Side-chain replacements in a nanobody against a fucose isomerase

The target is fucose isomerase from Eggerthella lenta, possibly one domain of it: MLLGIPGILSGDLLKVLSDMGHGDEVAIVDANFPAERRARRLVRDMGSSSVDMLAAVLGVMPLDHLGGAPARLMAVAEGDDCPEPTVWGLYSRCLDAAGCREEQFEMLDRDAFYEAAEGAYAVVQTGETALYGNIILRKGVVRR

The starting binder is a nanobody of 112 residues: EVQLVESGGGLVQAGGSLRLSCVASGIDFENSLLAWYRQPPGNERDWVATILRDLALYADSVKGRFTVSRDNAKNTLYLQMNSLEPEDTATYYCWDVKNGIWGQGTLVTVSS

All structures and binding outcomes here are computed, not measured. Residues are numbered sequentially along each chain, without an antibody numbering scheme.

The site is mostly helical. One stretch of the target presents V51, D52, A55, A56, L58, G59 and V60, and another presents L90, R93, C94, D96, A97 and A98. Loops add G4 to G7, G99 and R101. In the starting model, the binder's CDR1 touches target A55, its CDR2 spans the surface from target P6 to A98, and its CDR3 meets target R93 and D52. The framework also takes part, with binder Y37, R45, D46 and W47 lying along target D96 to R101.

Each trial is built on, and compared with, the working design: the best so far, initially the starting sequence. All replacements are in the binder.

Trial 1. G100→H puts a ring in CDR3 where glycine only grazes target R93. The calculation strongly disfavors it. H100 does pack against R93, so the extra contact fails to explain the result. One possibility is that the loop accommodates a bulky residue poorly here.

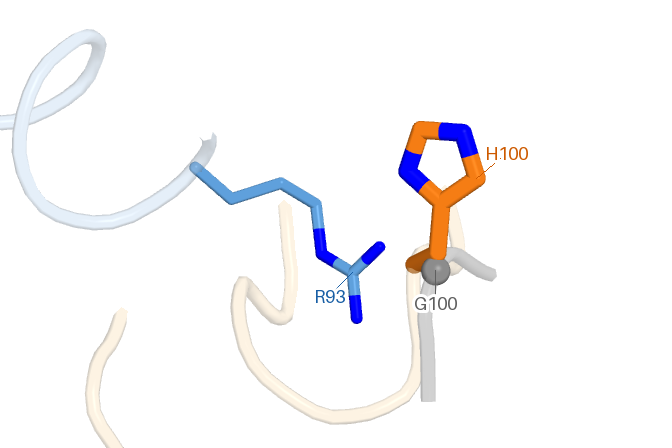
Binder G100→H beside target R93, with the old side chain in gray, the new one in orange and target residues in blue. In every panel, a dashed line is a polar contact in that particular model; only those that persist from model to model count as bonds in the text.

Trial 2. L55→V shortens a CDR2 side chain that rests on target P6 and G59. The change is predicted to be tolerated, with no clear gain, and the working design keeps leucine. V55 reaches both target residues, although binder L33 loses its packing on target A55. This shallow nonpolar patch seems to accept either side chain.

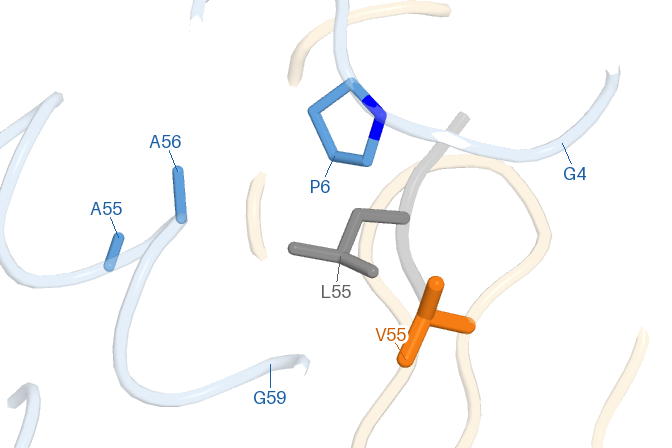
Binder L55→V with target G4, P6, A55, A56 and G59.

Trial 3. G100→Q places a long, neutral polar side chain where glycine lightly touches target R93. The variant ranks far worse. It yields no reliable model of the complex, so its contacts cannot be read. As with histidine, size may be the difficulty.

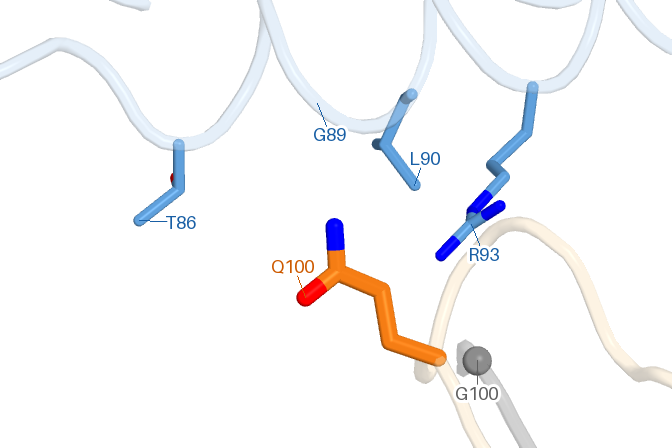
Binder G100→Q with target T86, G89, L90 and R93.

Trial 4. A56→G in CDR2 comes together with G100→D in CDR3. Binder A56 has no consistent target contact, and G100 only brushes target R93. Computed binding goes up, and both replacements enter the working design. G56 still makes no lasting contact, while D100 packs on R93 and binder L52 gains packing on target P6. A short acidic residue plausibly suits the positive arginine, and glycine may let CDR2 settle differently, but neither replacement can be credited alone.

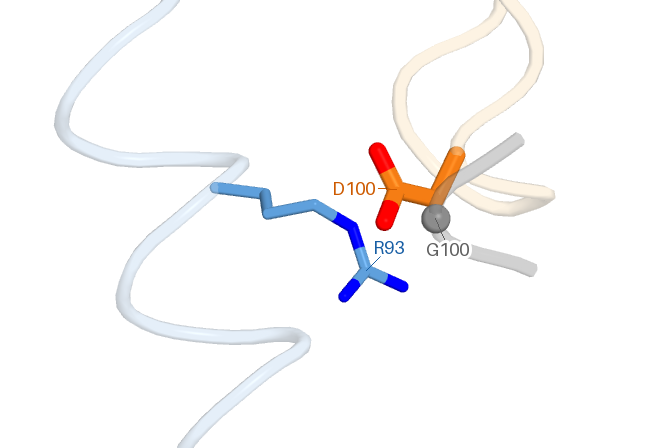
Binder G100→D beside target R93.

Trial 5. W95→V exchanges the large CDR3 ring that packs on target R93 for a small branched side chain. This is predicted to be highly damaging. V95 has no stable contact with the target, and hydrogen bonds are lost from binder Y37 to the target D96 backbone and from the binder K98 backbone to R93. Binder D100 gains a salt bridge to R93, which does not compensate. The broad face of tryptophan probably holds the arginine in place for its other partners.

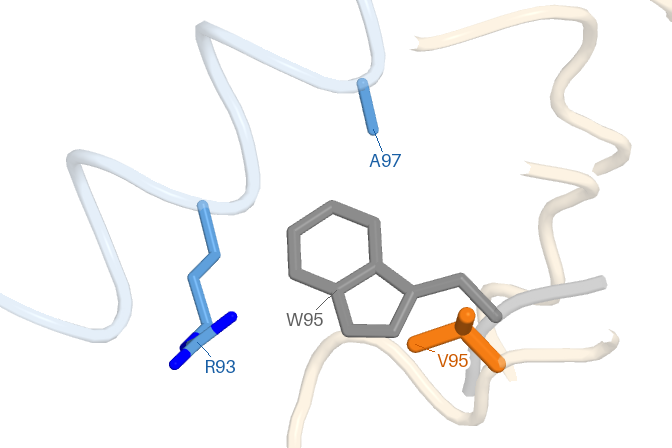
Binder W95→V with target R93 and A97.

Trial 6. L33→W and A35→G enlarge one CDR1 residue and shrink another. In the working design, L33 just reaches target A55 and C94, and A35 skims target A97. The pair ranks much worse. W33 packs on A55, C94 and A97, binder W95 gains packing on A97, and G35 loses touch with the target. The added packing does not account for the decline. Crowding by the ring or destabilization by glycine could each be responsible.

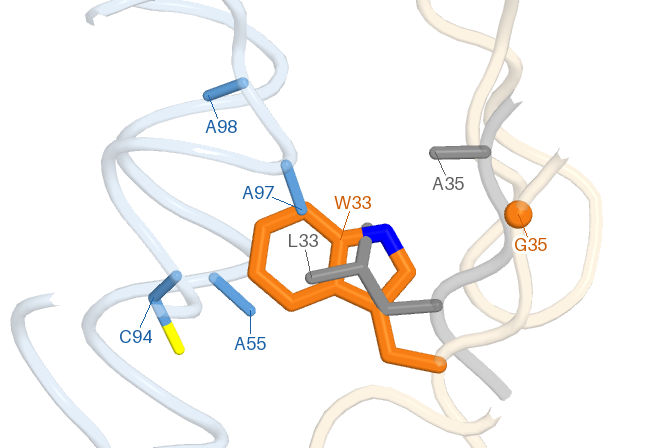
Binder L33→W and A35→G with target A55, C94, A97 and A98.

Trial 7. D100→E keeps the negative charge but lengthens, by one carbon, a side chain that packs on target R93. Computed binding falls sharply, and no dependable pose emerges. Charge alone therefore seems insufficient. Taken with histidine and glutamine, the result suggests that position 100 suits only compact residues.

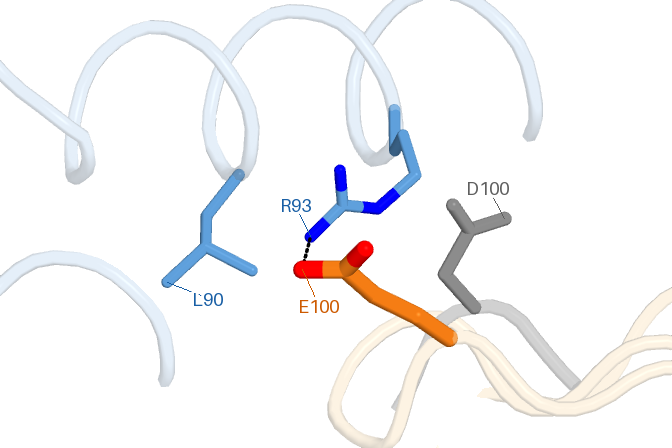
Binder D100→E with target L90 and R93.

Trial 8. L33→T in CDR1 is combined with D54→Y in CDR2. The leucine lightly contacts target A55 and C94, and the aspartate sits at the edge of target G4. The combination is heavily disfavored by the calculation. T33 only grazes A55, and Y54 gets no better hold on G4 despite its size. Binder R53 also loses packing on target P6, as does binder L57 on target A98. CDR2 appears to loosen, though either replacement could be the cause.

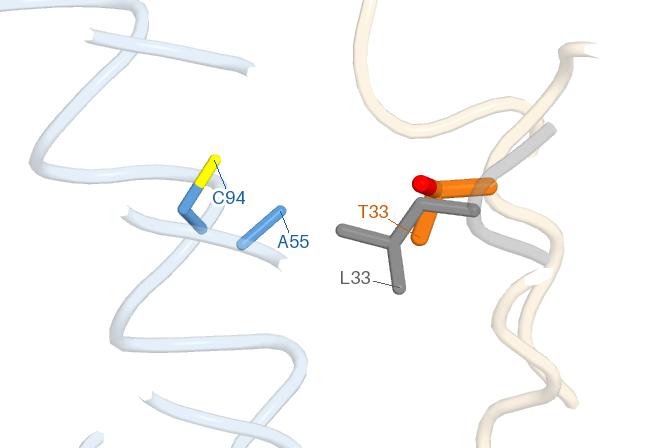
Binder L33→T with target A55 and C94.

Trial 9. L33→S and D54→T put small hydroxyl side chains at the same positions, in place of residues that skim target A55 and C94, and target G4, respectively. The design ranks far worse, and its placement on the target is uncertain. Leucine may help organize CDR1, or aspartate may shape the CDR2 turn, but the paired change cannot separate these ideas.

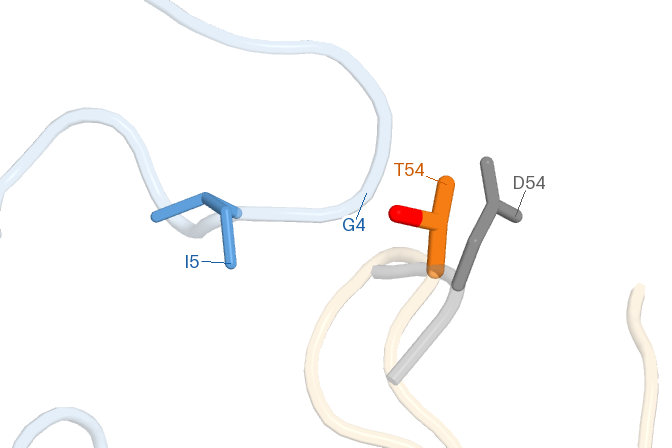
Binder D54→T with target G4 and I5.

Trial 10. V97→P alters a CDR3 residue that packs on target R93 and A97 and hydrogen-bonds to R93 through its backbone. The calculation disfavors it by a wide margin. P97 retains the bond and the packing on R93 but no longer packs on A97, while binder W95 picks up target D96 and A97. Proline restricts the backbone and probably fills this space less well than valine.

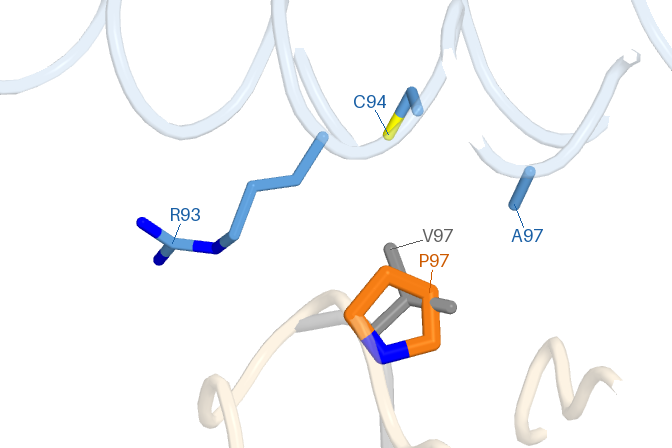
Binder V97→P with target R93, C94 and A97.

Trial 11. L33→I accompanies L57→E. Binder L33 has marginal contact with target A55 and C94, while L57 in CDR2 lies against target G59 and A98. Together they are predicted to be very damaging. I33 packs on A55, but E57 merely brushes target L58, G59, A97 and A98, and binder V97 loses its packing on A97. A carboxylate is a poor match for this uncharged patch, which makes it a plausible cause, although isoleucine may contribute.

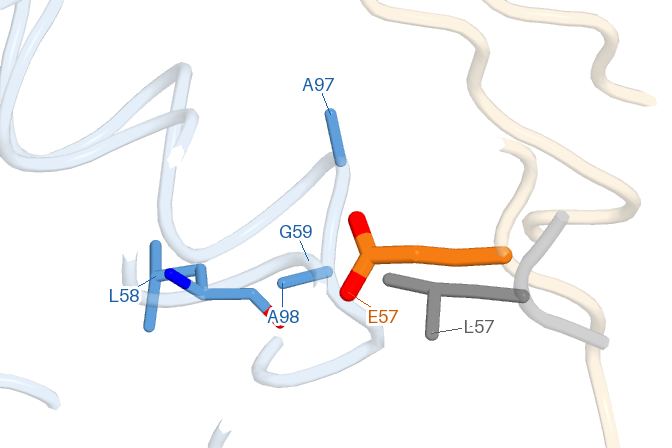
Binder L57→E with target L58, G59, A97 and A98.

Trial 12. T50→V swaps a hydroxyl for a methyl in CDR2, where threonine both packs on target A97 and hydrogen-bonds to its backbone. Computed binding drops steeply, and the complex cannot be modelled with confidence. Since the two side chains are nearly the same shape, the missing hydrogen bond is the likely reason.

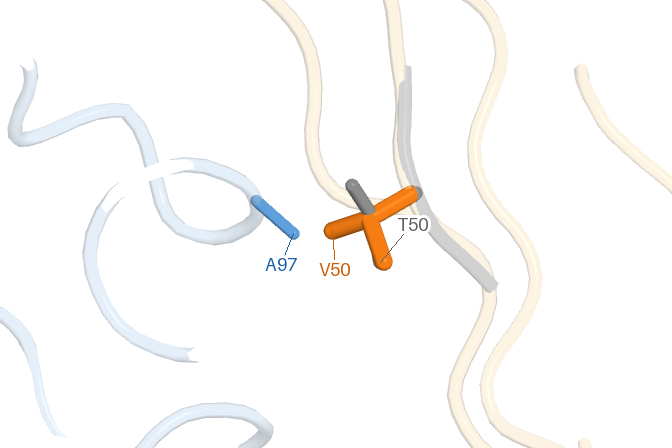
Binder T50→V beside target A97, with the variant superimposed on the working design's pose.

Trial 13. K98→Q and D100→G remove two charges from CDR3. K98 forms a salt bridge with target D52, packs on target V51 and bonds to target R93 through its backbone, while D100 packs on R93. The result ranks much worse and has no trustworthy pose. Glutamine cannot form the salt bridge, which may matter because the starting design docks with G100 and K98 in place. Still, the two effects are not separated here.

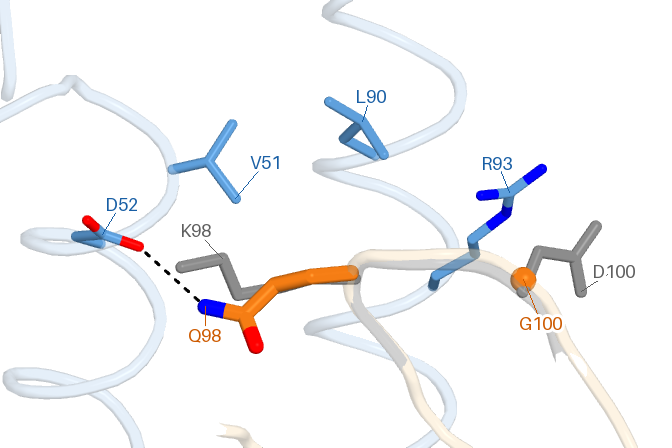
Binder K98→Q and D100→G with target V51, D52, L90 and R93.

Trial 14. V97→L lengthens the residue that packs on target R93 and A97 and makes a backbone hydrogen bond to R93. It ranks worse, though less severely than proline. L97 keeps its R93 contacts and packs on target C94 instead of A97. Binder K98 loses its backbone bond to R93, and binder L52 loses packing on target P6 and A56. The longer side chain may nudge the whole nanobody out of position.

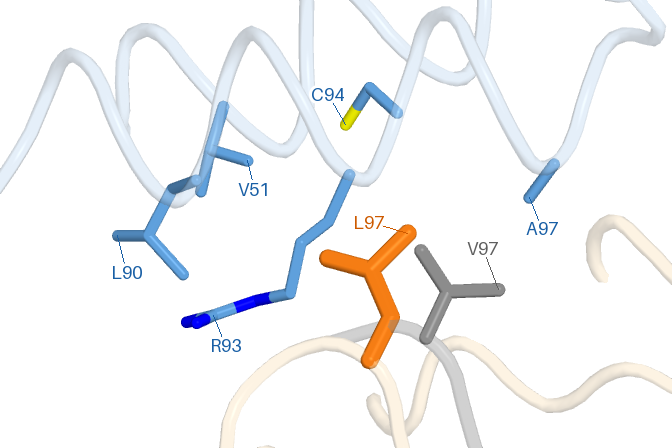
Binder V97→L with target V51, L90, R93, C94 and A97.

Trial 15. V97→T keeps the branched shape that fits against target R93 and A97 but introduces a hydroxyl. The replacement is predicted to be severely damaging, and no convincing pose is found. With proline and leucine also disfavored, the position appears to need both valine's shape and its nonpolar surface. This mirrors position 50, where the opposite swap removes a hydroxyl that has a partner.

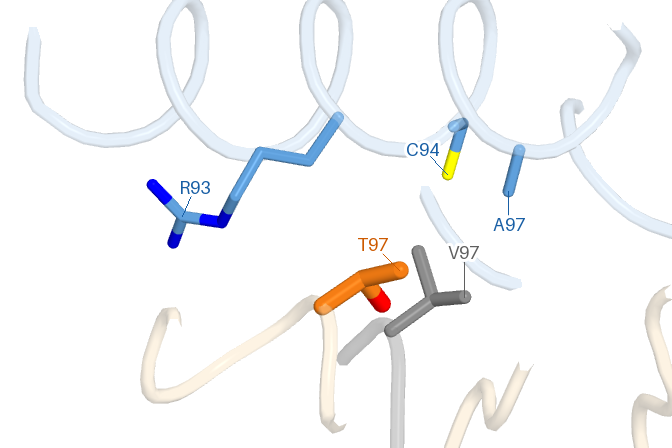
Binder V97→T with target R93, C94 and A97.

Trial 16. L52→I moves the branch point of a CDR2 side chain that packs on target P6, A55 and A56. The calculation favors it, and I52 joins the working design. Of those partners, isoleucine packs only on A55, so the contacts do not explain the gain. Branching close to the backbone may steady the strand leading into the loop.

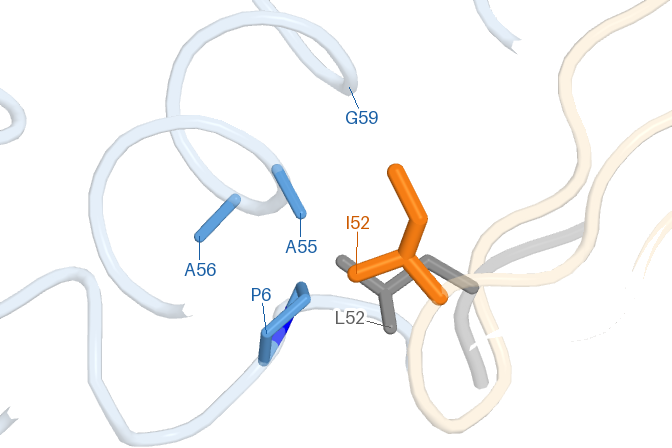
Binder L52→I with target P6, A55, A56 and G59.

Trial 17. R53→D replaces a long positive CDR2 side chain, which packs on target P6, with a short negative one. The replacement is predicted to be advantageous and is carried forward. D53 keeps the P6 packing and adds a hydrogen bond to the backbone of target G7, while binder I52 now packs on P6 too. A carboxylate can accept a bond from an exposed backbone NH, which probably anchors CDR2 to this target loop.

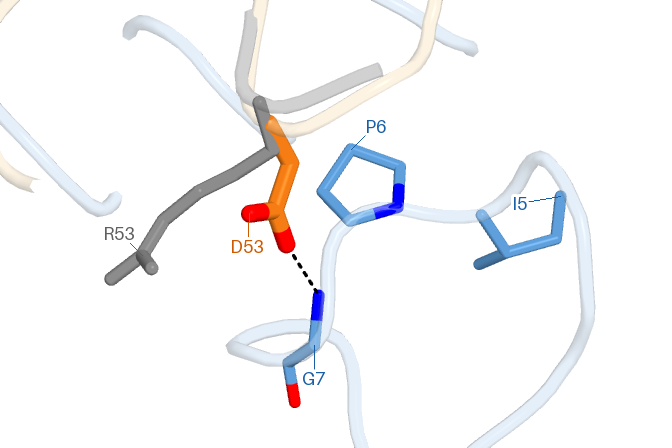
Binder R53→D with target I5, P6 and G7.

The best design overall carries L52→I, R53→D, A56→G and G100→D. It ranks far better than the start, and its interface is predicted with confidence.

Its sequence is: EVQLVESGGGLVQAGGSLRLSCVASGIDFENSLLAWYRQPPGNERDWVATIIDDLGLYADSVKGRFTVSRDNAKNTLYLQMNSLEPEDTATYYCWDVKNDIWGQGTLVTVSS

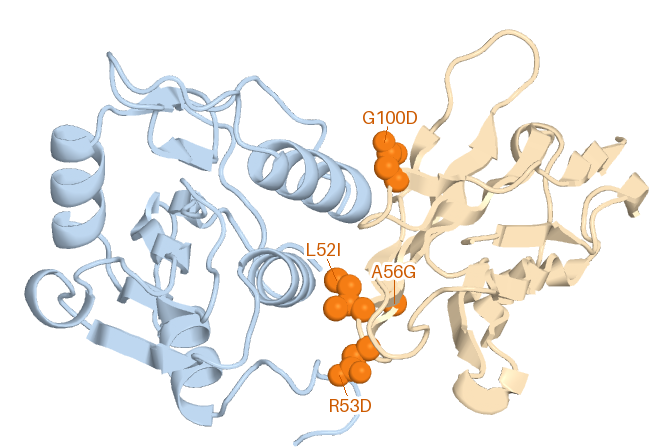
The final complex, with the target in pale blue, the binder in pale orange and side chains that differ from the start as orange spheres.

The predictions favor a binder that closely surrounds target R93 and A97. In CDR3, that means a broad aromatic ring at W95, the compact nonpolar V97 and a short residue at 100, where aspartate is carried forward together with G56. Binder K98 supplies a positive partner for target D52. The backbone of target A97 takes hydrogen bonds from binder T50, Y37 and W47, and binder D46 pairs with target R101, although those framework residues remain untested.

On the patch around target P6, A55, G59 and A98, the models favor medium nonpolar side chains: isoleucine at binder 52, leucine or valine at 55, and leucine at 57. Aspartate at binder 53 reaches the target G7 backbone. Binder L33 and D54 are reasonable to keep, though the evidence comes only from paired replacements.

The calculations argue against long or bulky residues at binder 100, a small residue at 95, proline, leucine or threonine at 97, and loss of the hydroxyl at 50. Less directly, they caution against a charge at 57 or a neutral residue at 98. On this target they favor closely matched shape and well-placed polar groups over simply adding contact.